# Mutating an antibody against a cyanobacterial SH3b domain

Target, an SH3b domain-containing protein from Cyanophyceae: MSDCNVRIVGRERGTRVNLRDGAGTEYSSPSYLLVGQYVNMLNNASGNRISREDSEGYTWYYVEYEPSATRGWLREDFIAPRCS

Starting antibody Fv (chains numbered sequentially; H: marks heavy, L: light, and unprefixed residues are the target's): VH: QVQLQQSDAELVKPGASVKISCKASGYTFTSYYIHWAKQKPEQGLEWIGYIYPKNGKIKYNEKFKGKATLTADKSSSTAYMQLNSLTSEDSAVYFCKRGAKGHWGQGTTLTVSS VL: DIQMTQSPASLSVSVGETVTITCRASENIYYRLAWYQQKQGKSPQLLVYAAYWLKDGVPSRFSGSGSGTQYSLKINSLQSEDFGSYYCQHADPDNSTFGGGTRLEIK

Predicted complex (target, then binder):
């Protein structure tokens, strides 16, 4: 559970993927990650994956890019389906 | 459990208007877009537009501007689509749908006949 | 507006066969593509979202793939309950369009 490291997927390797302040495209994106980078999926205190649905019903996950300890929300379509 | 219950089939005359309802249950109505789609026999689906019940934001497919009017009533958790100036081309099954991944209503058949 | 071109329009196949349905977008849609199954007289049901995510409860014989402008739905080892119509959709809140559909008939 707490050790879920996932690859960022998308258009092309090395392209930017917004890391947002909240679950939705209406939230600001103070940072970004690159397709091909890995992030840790963060869990709440109960050990469950931190996630929220946006207004279209897409699931967003709260993640951490460990090298910089940067945290933010990514939509599920930018995350590989399984932990690596 | 999420459910979208649409109003019953309608038989109407050309030139009239109709209002189709989509009653939501099993979730927080204001949290998701409600999309509407049209399906004619032997034709595929056409997207009509959406409404966001939280704040009333609406987006229409350009093809349906002036034809369709989308509204939502937070107190009854019901979305509505009004179709105006009906012609035989409006005869179709109309669906409501919760968001991009969400449940579909069962459909409402509209028949426009003189 | 983004046009979605779906092929084939119809297909007649036997149980146990593998089928592939394709959808081409007029421009890059960045994986914002859904696949639906519709049984006669019923509303469409979501199979795949974001091009390759299988909705919970959908059998693993279904899979989505593709990128850019070209996407596919694959059904391995077709079952009798899989007949019906299939639609792709460019699922963007500001510009949503459906493909023309594929009627899958079981021999």

All structures, and all gains, losses and ties in binding, are computed rather than measured.

## Mutant 1

Problem: Do K to R at position H:101 and Y to E at position L:30 reduce affinity for the target?

Solution: Yes, predicted affinity falls. In the starting design, H:K101 in CDR-H3 forms a salt bridge with E76 and hydrogen-bonds to the G57 backbone, while L:Y30 in CDR-L1 rests against R11. Both new charges look complementary, but the mutant cannot be placed reliably, so the cause is unclear. The starting design stays.

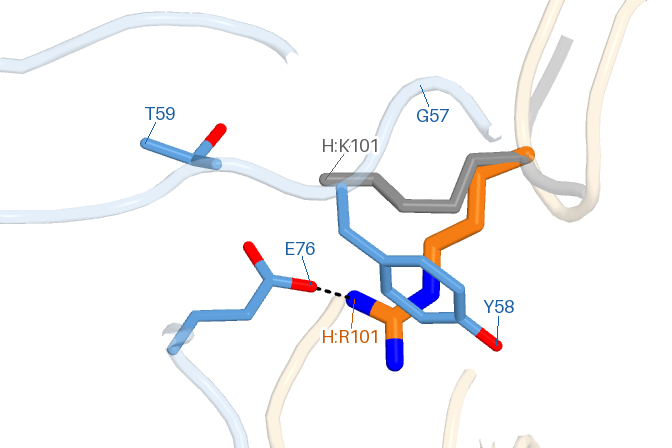
K to R at position H:101 near G57, Y58, T59 and E76, with the old side chain gray, the new orange and the target blue. Throughout, dashed lines are the polar contacts of just the one model drawn; the text goes by what most predictions agree on, which may be fewer bonds.

## Mutant 2

Problem: Do Y to P at position H:33 and A to Q at position L:50 favour binding or disfavour it?

Solution: They strongly disfavour predicted binding and are dropped. H:Y33 in CDR-H1 shares a backbone hydrogen bond with S55, and L:A50 in CDR-L2 sits against D77. Proline lacks a backbone NH and glutamine needs more room, but without a trustworthy pose neither explanation can be checked.

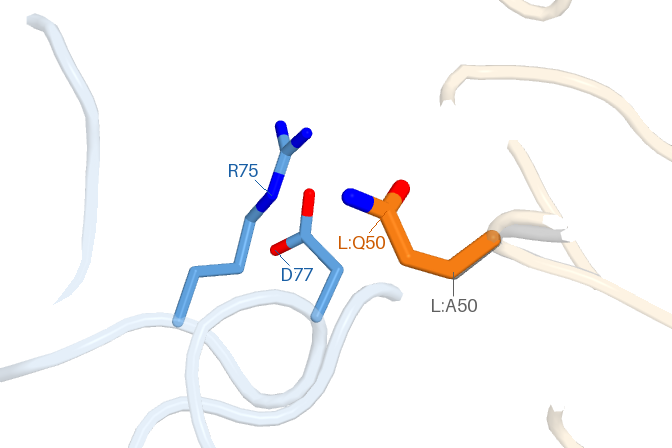
A to Q at position L:50, overlaid on the earlier pose, near R75 and D77.

## Mutant 3

Problem: Is binding preserved, improved or reduced following Y to L at position H:32 and R to F at position L:32?

Solution: It is predicted to be reduced, so the starting design stays. H:Y32 hydrogen-bonds to E53, and L:R32 pairs with D77 despite lying near positive R11 and R75. Neither hydrophobic replacement can make those polar interactions, a plausible cost, though the mutant's pose is uncertain.

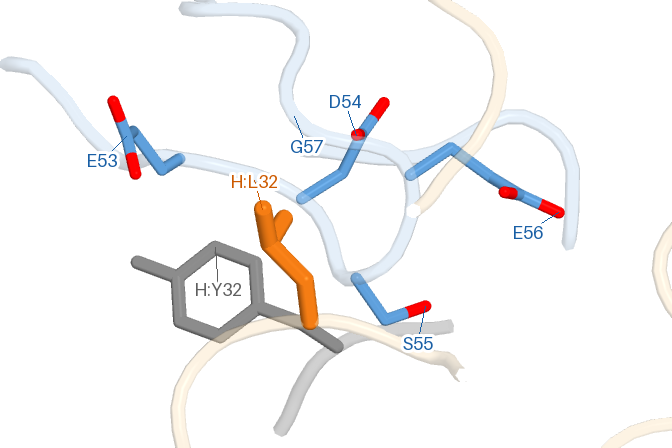
Y to L at position H:32 beside target residues E53 to G57.

## Mutant 4

Problem: Is the mutant with Y to P at position L:31 and P to H at position L:93 worth pursuing?

Solution: Yes, it is predicted to bind better and becomes the best design so far. L:Y31 only grazes G10 and R11, whereas proline meets D77. In CDR-L3, histidine keeps the contact with E56 and adds a hydrogen bond that proline cannot donate. L:N28 also reaches R11. Either mutation could drive the gain.

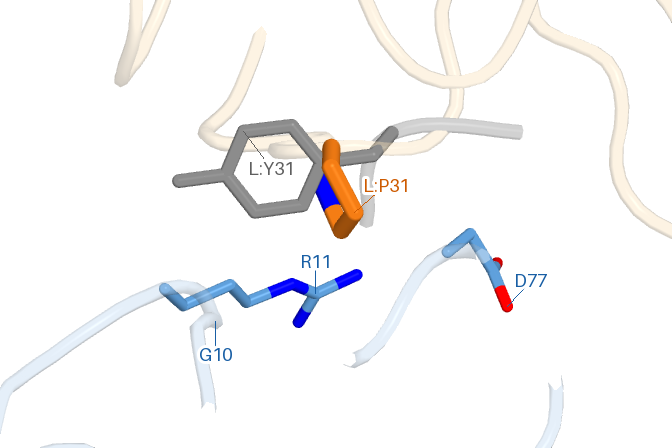
Y to P at position L:31 near G10, R11 and D77.

## Mutant 5

Problem: Would K to R at position H:101 and Y to I at position L:30 hurt binding?

Solution: No, little effect is predicted, and mutant 4 stays. Arginine keeps the E76 salt bridge and hydrogen-bonds to G57 and T59 instead of E56. Isoleucine gives up a hydrogen bond to R11 but lies against R11, D77 and F78. Since arginine is tolerated here, glutamate becomes the likelier culprit in mutant 1, although the backgrounds differ.

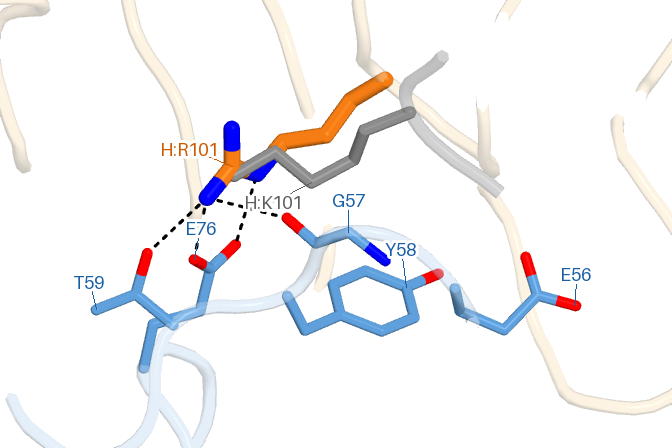
K to R at position H:101 near E56, G57, Y58, T59 and E76.

## Mutant 6

Problem: Should A to I at position H:100 with P to Y at position L:31 be prioritized?

Solution: No, predicted binding falls, and mutant 4 stays. Isoleucine retains alanine's backbone hydrogen bonds to E56 and its packing against E56 and Y58. Tyrosine touches V9 instead of D77. Elsewhere, framework residue L:Y49 loses its hydrogen bond to E76, but the contacts offer no clear cause.

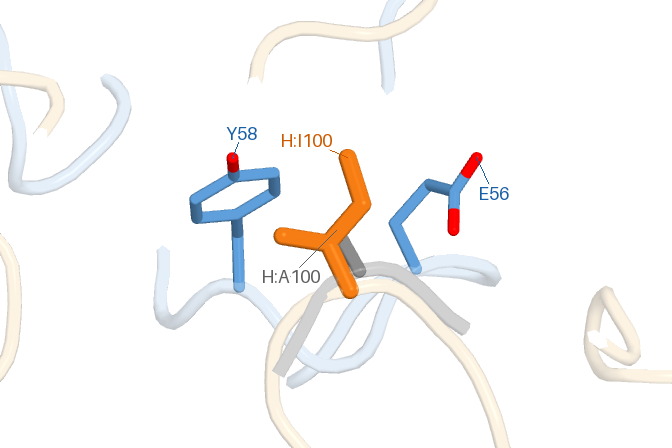
A to I at position H:100 beside E56 and Y58.

## Mutant 7

Problem: Do Y to L at position H:32 and H to Y at position H:35 reduce affinity?

Solution: No, predicted affinity holds steady, and mutant 4 stays. The mutations remove hydrogen bonds to E53 and E56 respectively, while L:N28 and L:Y30 gain bonds to the R11 backbone. The lost bonds therefore seem dispensable, which casts suspicion on the loss of L:R32 in mutant 3.

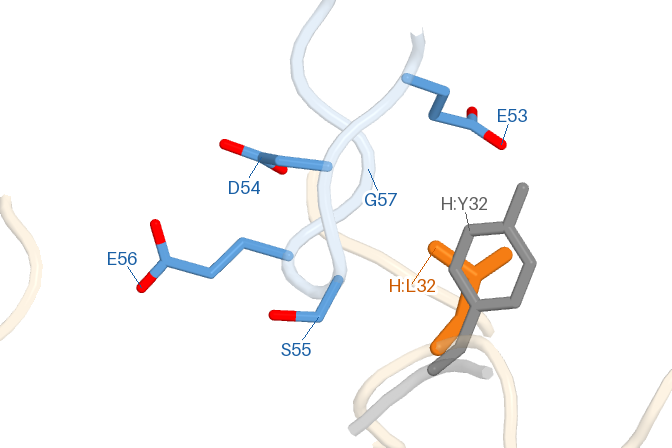
Y to L at position H:32 alongside E53, S55 and G57.

## Mutant 8

Problem: Do G to R at position H:99 and A to D at position L:91 favour binding or disfavour it?

Solution: They heavily disfavour computed binding and are discarded. H:G99 lies at the edge of S55 and E56, and L:A91 just brushes Y58. No dependable pose emerges. Larger, charged side chains may not fit these spots.

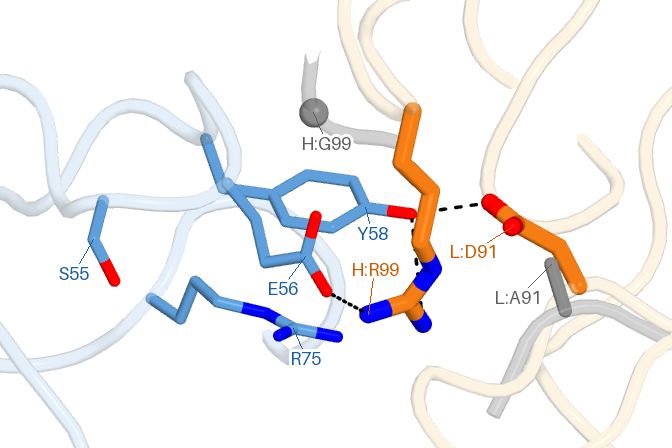
G to R at position H:99 and A to D at position L:91 near S55, E56, Y58 and R75.

## Mutant 9

Problem: Is binding preserved, improved or reduced following A to V at position H:100 and P to Y at position L:31?

Solution: It is greatly improved in the prediction, making this the best design so far. Valine keeps the backbone-to-backbone bond with E56 and nestles against G57 and Y58. The restored tyrosine touches both V9 and D77, and L:Y49 gains a hydrogen bond to Y61, while H:H35 loses its bond to E56. Mutant 6 differs only in having isoleucine at H:100, so valine is clearly preferred, probably because space is tight.

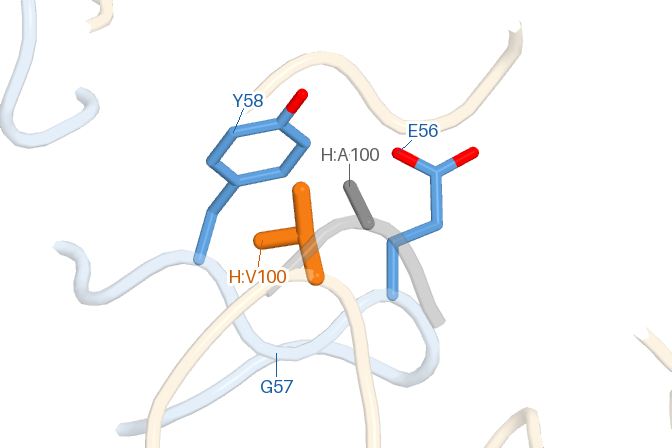
A to V at position H:100 beside E56, G57 and Y58.

## Mutant 10

Problem: Is the mutant with V to T at position H:100 and D to N at position L:92 worth pursuing?

Solution: Not for binding, which is predicted to be unchanged, so mutant 9 stays. Threonine, shaped like valine, keeps the E56 backbone bond and Y58 contact and adds another bond to the E56 backbone. Shape seems to matter more than polarity here. L:92 only skims Y58, charged or not.

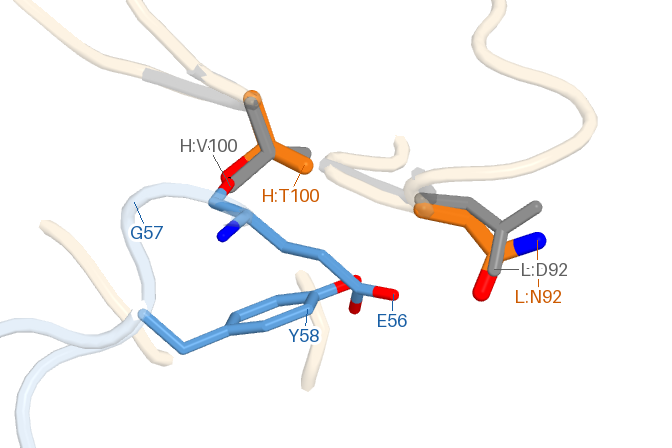
V to T at position H:100 and D to N at position L:92 near E56, G57 and Y58.

## Mutant 11

Problem: Would G to P at position H:99 and A to H at position L:50 hurt binding?

Solution: Yes, they are predicted to hurt badly and are dropped. Proline presses against E56, and histidine bonds to the backbones of E76 and I79. However, H:V100 loses its backbone bond to E56 and L:Y49 its bond to Y61. A stiffer CDR-H3 or a bulkier L:50 may shift the binder out of register.

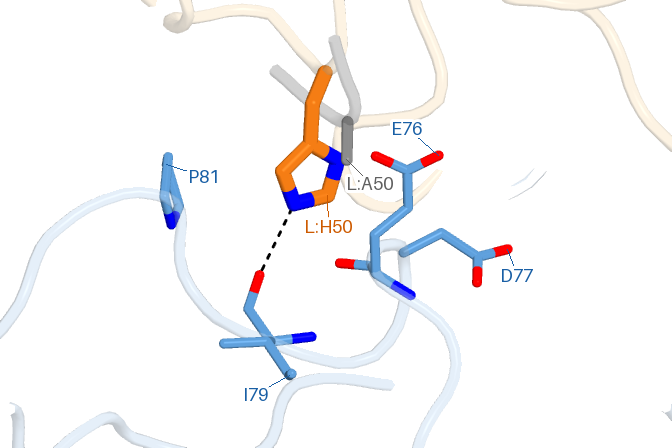
A to H at position L:50 near E76, D77, I79 and P81.

## Mutant 12

Problem: Should S to I at position H:31 with W to Q at position L:53 be prioritized?

Solution: No, predicted binding drops sharply, and mutant 9 stays. H:31 hardly reaches S55 either way. L:W53 in CDR-L2, however, covers M41, Y61, I79 and P81 and bonds to the E76 backbone, whereas glutamine merely grazes E76. Uncovering this hydrophobic patch is the likelier cause.

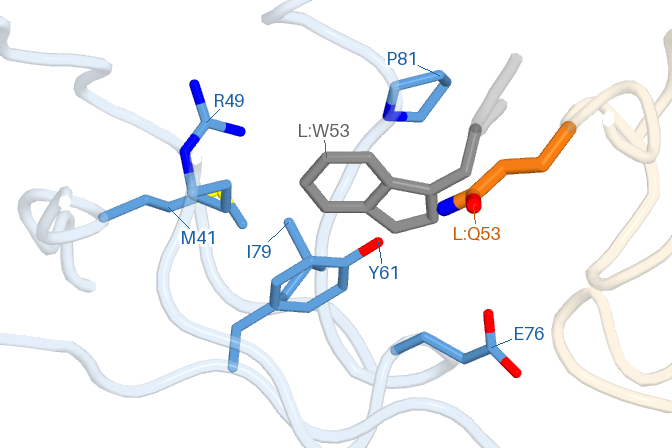
W to Q at position L:53 near M41, Y61, E76, I79 and P81.

## Mutant 13

Problem: Do G to N at position H:99 and W to L at position L:53 reduce affinity?

Solution: Yes, computed affinity falls steeply, with no reliable pose, and mutant 9 stays. Leucine is hydrophobic but lacks tryptophan's broad ring and hydrogen-bond donor. Asparagine adds bulk beside E56 and G57. Either could be responsible.

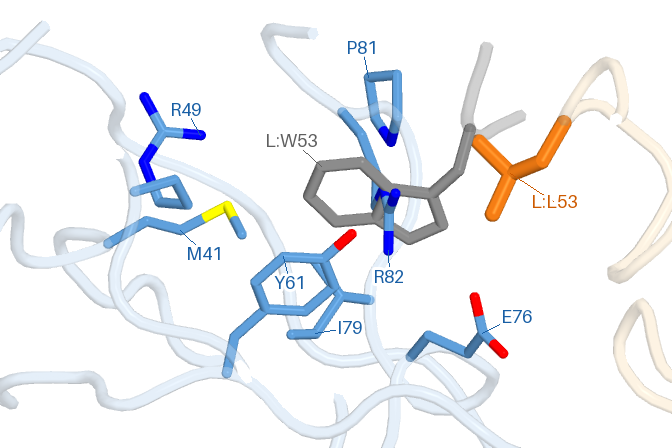
W to L at position L:53 near M41, Y61, E76, I79 and P81.

## Mutant 14

Problem: Do K to H at position H:101 and Y to W at position L:52 favour binding or disfavour it?

Solution: They favour predicted binding, and this becomes the best design so far. Lysine's salt bridge to E76 and bonds to G57 and T59 give way to a histidine that both touches and hydrogen-bonds to E76. A full positive charge thus seems unnecessary. Tryptophan meets A80 and P81 as tyrosine does, perhaps covering them better. The credit cannot be divided.

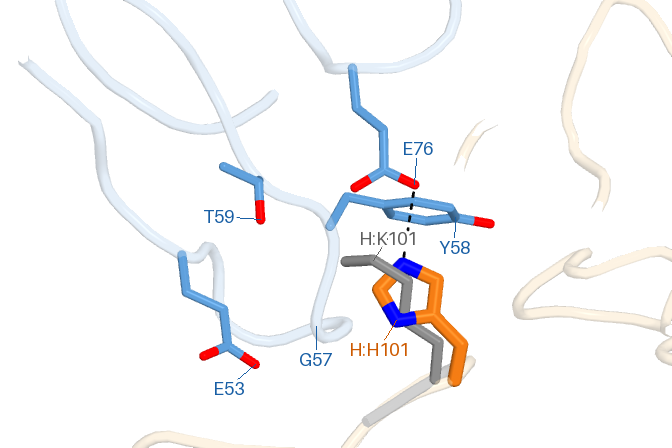
K to H at position H:101 near G57, T59 and E76.

## Mutant 15

Problem: Is binding preserved, improved or reduced following Y to T at position H:52 and V to S at position H:100?

Solution: It is much reduced in the prediction, so mutant 14 stays. H:Y52 in CDR-H2 leans on S55, and H:V100 on Y58. Shrinking both may leave this target loop poorly supported, though the mutant's pose is too uncertain to tell.

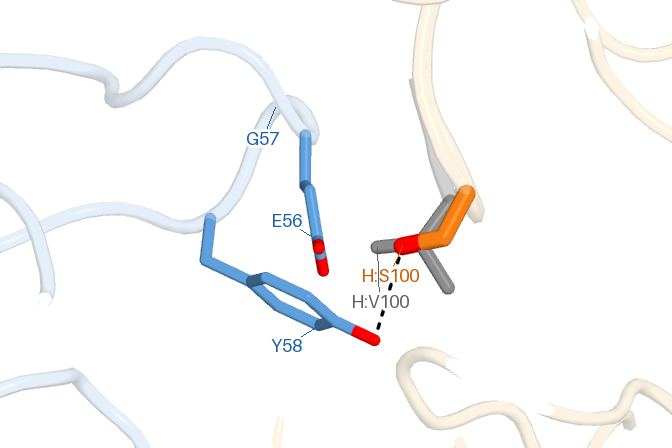
V to S at position H:100 beside E56, G57 and Y58.

## Mutant 16

Problem: Is the mutant with W to Y at position L:52 and A to S at position L:91 worth pursuing?

Solution: No, it is expected to bind worse, and mutant 14 stays. Tyrosine still meets A80 and P81, but the backbone bonds from L:91 and L:H93 to Y58 disappear. The smaller ring or a disturbed CDR-L3 could explain the decline.

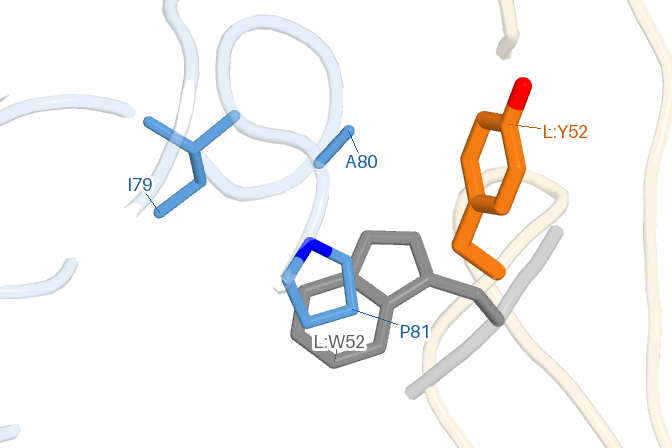
W to Y at position L:52 near I79, A80 and P81.

## Mutant 17

Problem: Would Y to W at position H:52 and V to Y at position H:100 hurt binding?

Solution: Yes, a large loss is predicted, and the mutations are dropped. Both larger residues keep their predecessors' contacts, yet L:H93 loses its hold on E56 and Y58, and L:Y31 leaves D77. The extra bulk may push the light chain away.

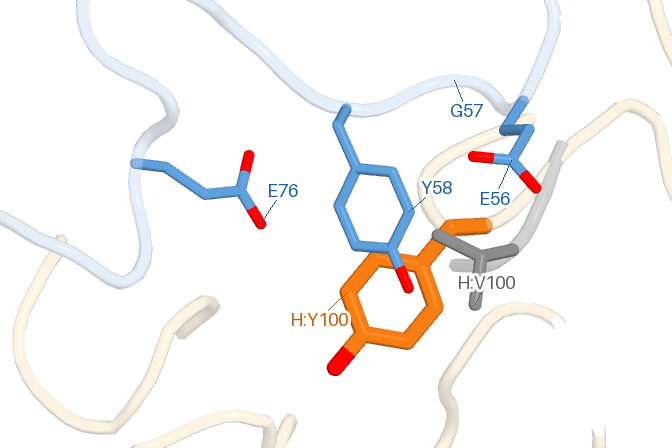
V to Y at position H:100 near E56, G57, Y58 and E76.

## What the target wants

Mutant 14 is the best overall and is predicted to bind far better than the start. It carries H:V100, H:H101, L:W52 and L:H93, with L:31 back to tyrosine.

Final sequence: VH: QVQLQQSDAELVKPGASVKISCKASGYTFTSYYIHWAKQKPEQGLEWIGYIYPKNGKIKYNEKFKGKATLTADKSSSTAYMQLNSLTSEDSAVYFCKRGVHGHWGQGTTLTVSS VL: DIQMTQSPASLSVSVGETVTITCRASENIYYRLAWYQQKQGKSPQLLVYAAWWLKDGVPSRFSGSGSGTQYSLKINSLQSEDFGSYYCQHADHDNSTFGGGTRLEIK

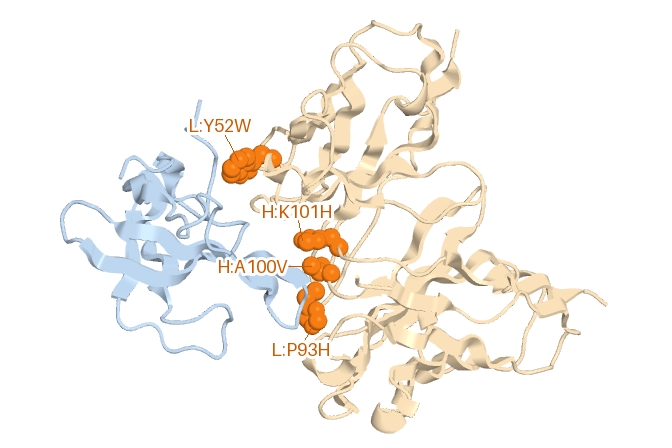
The final complex, with the target pale blue, the binder pale orange and side chains that differ from the start as orange spheres.

Around target residues S55 to Y58, the predictions favour backbone hydrogen bonds from H:Y33, H:100, L:A91 and L:H93, with tyrosine at H:52. H:100 suits a compact, branched side chain, valine or threonine.

Near acidic E76 and D77, they favour hydrogen-bond donors: histidine at H:101 and arginine at L:32. The patch of M41, Y61, I79, A80 and P81 suits broad aromatics, with tryptophan at L:52 and L:53 and L:Y49 bonding to Y61.

The predictions argue against replacing H:G99 or L:W53, enlarging L:A50 or L:A91, putting proline at H:33, or going bulkier than valine at H:100. Because the mutations come in pairs, most of these preferences remain inferences.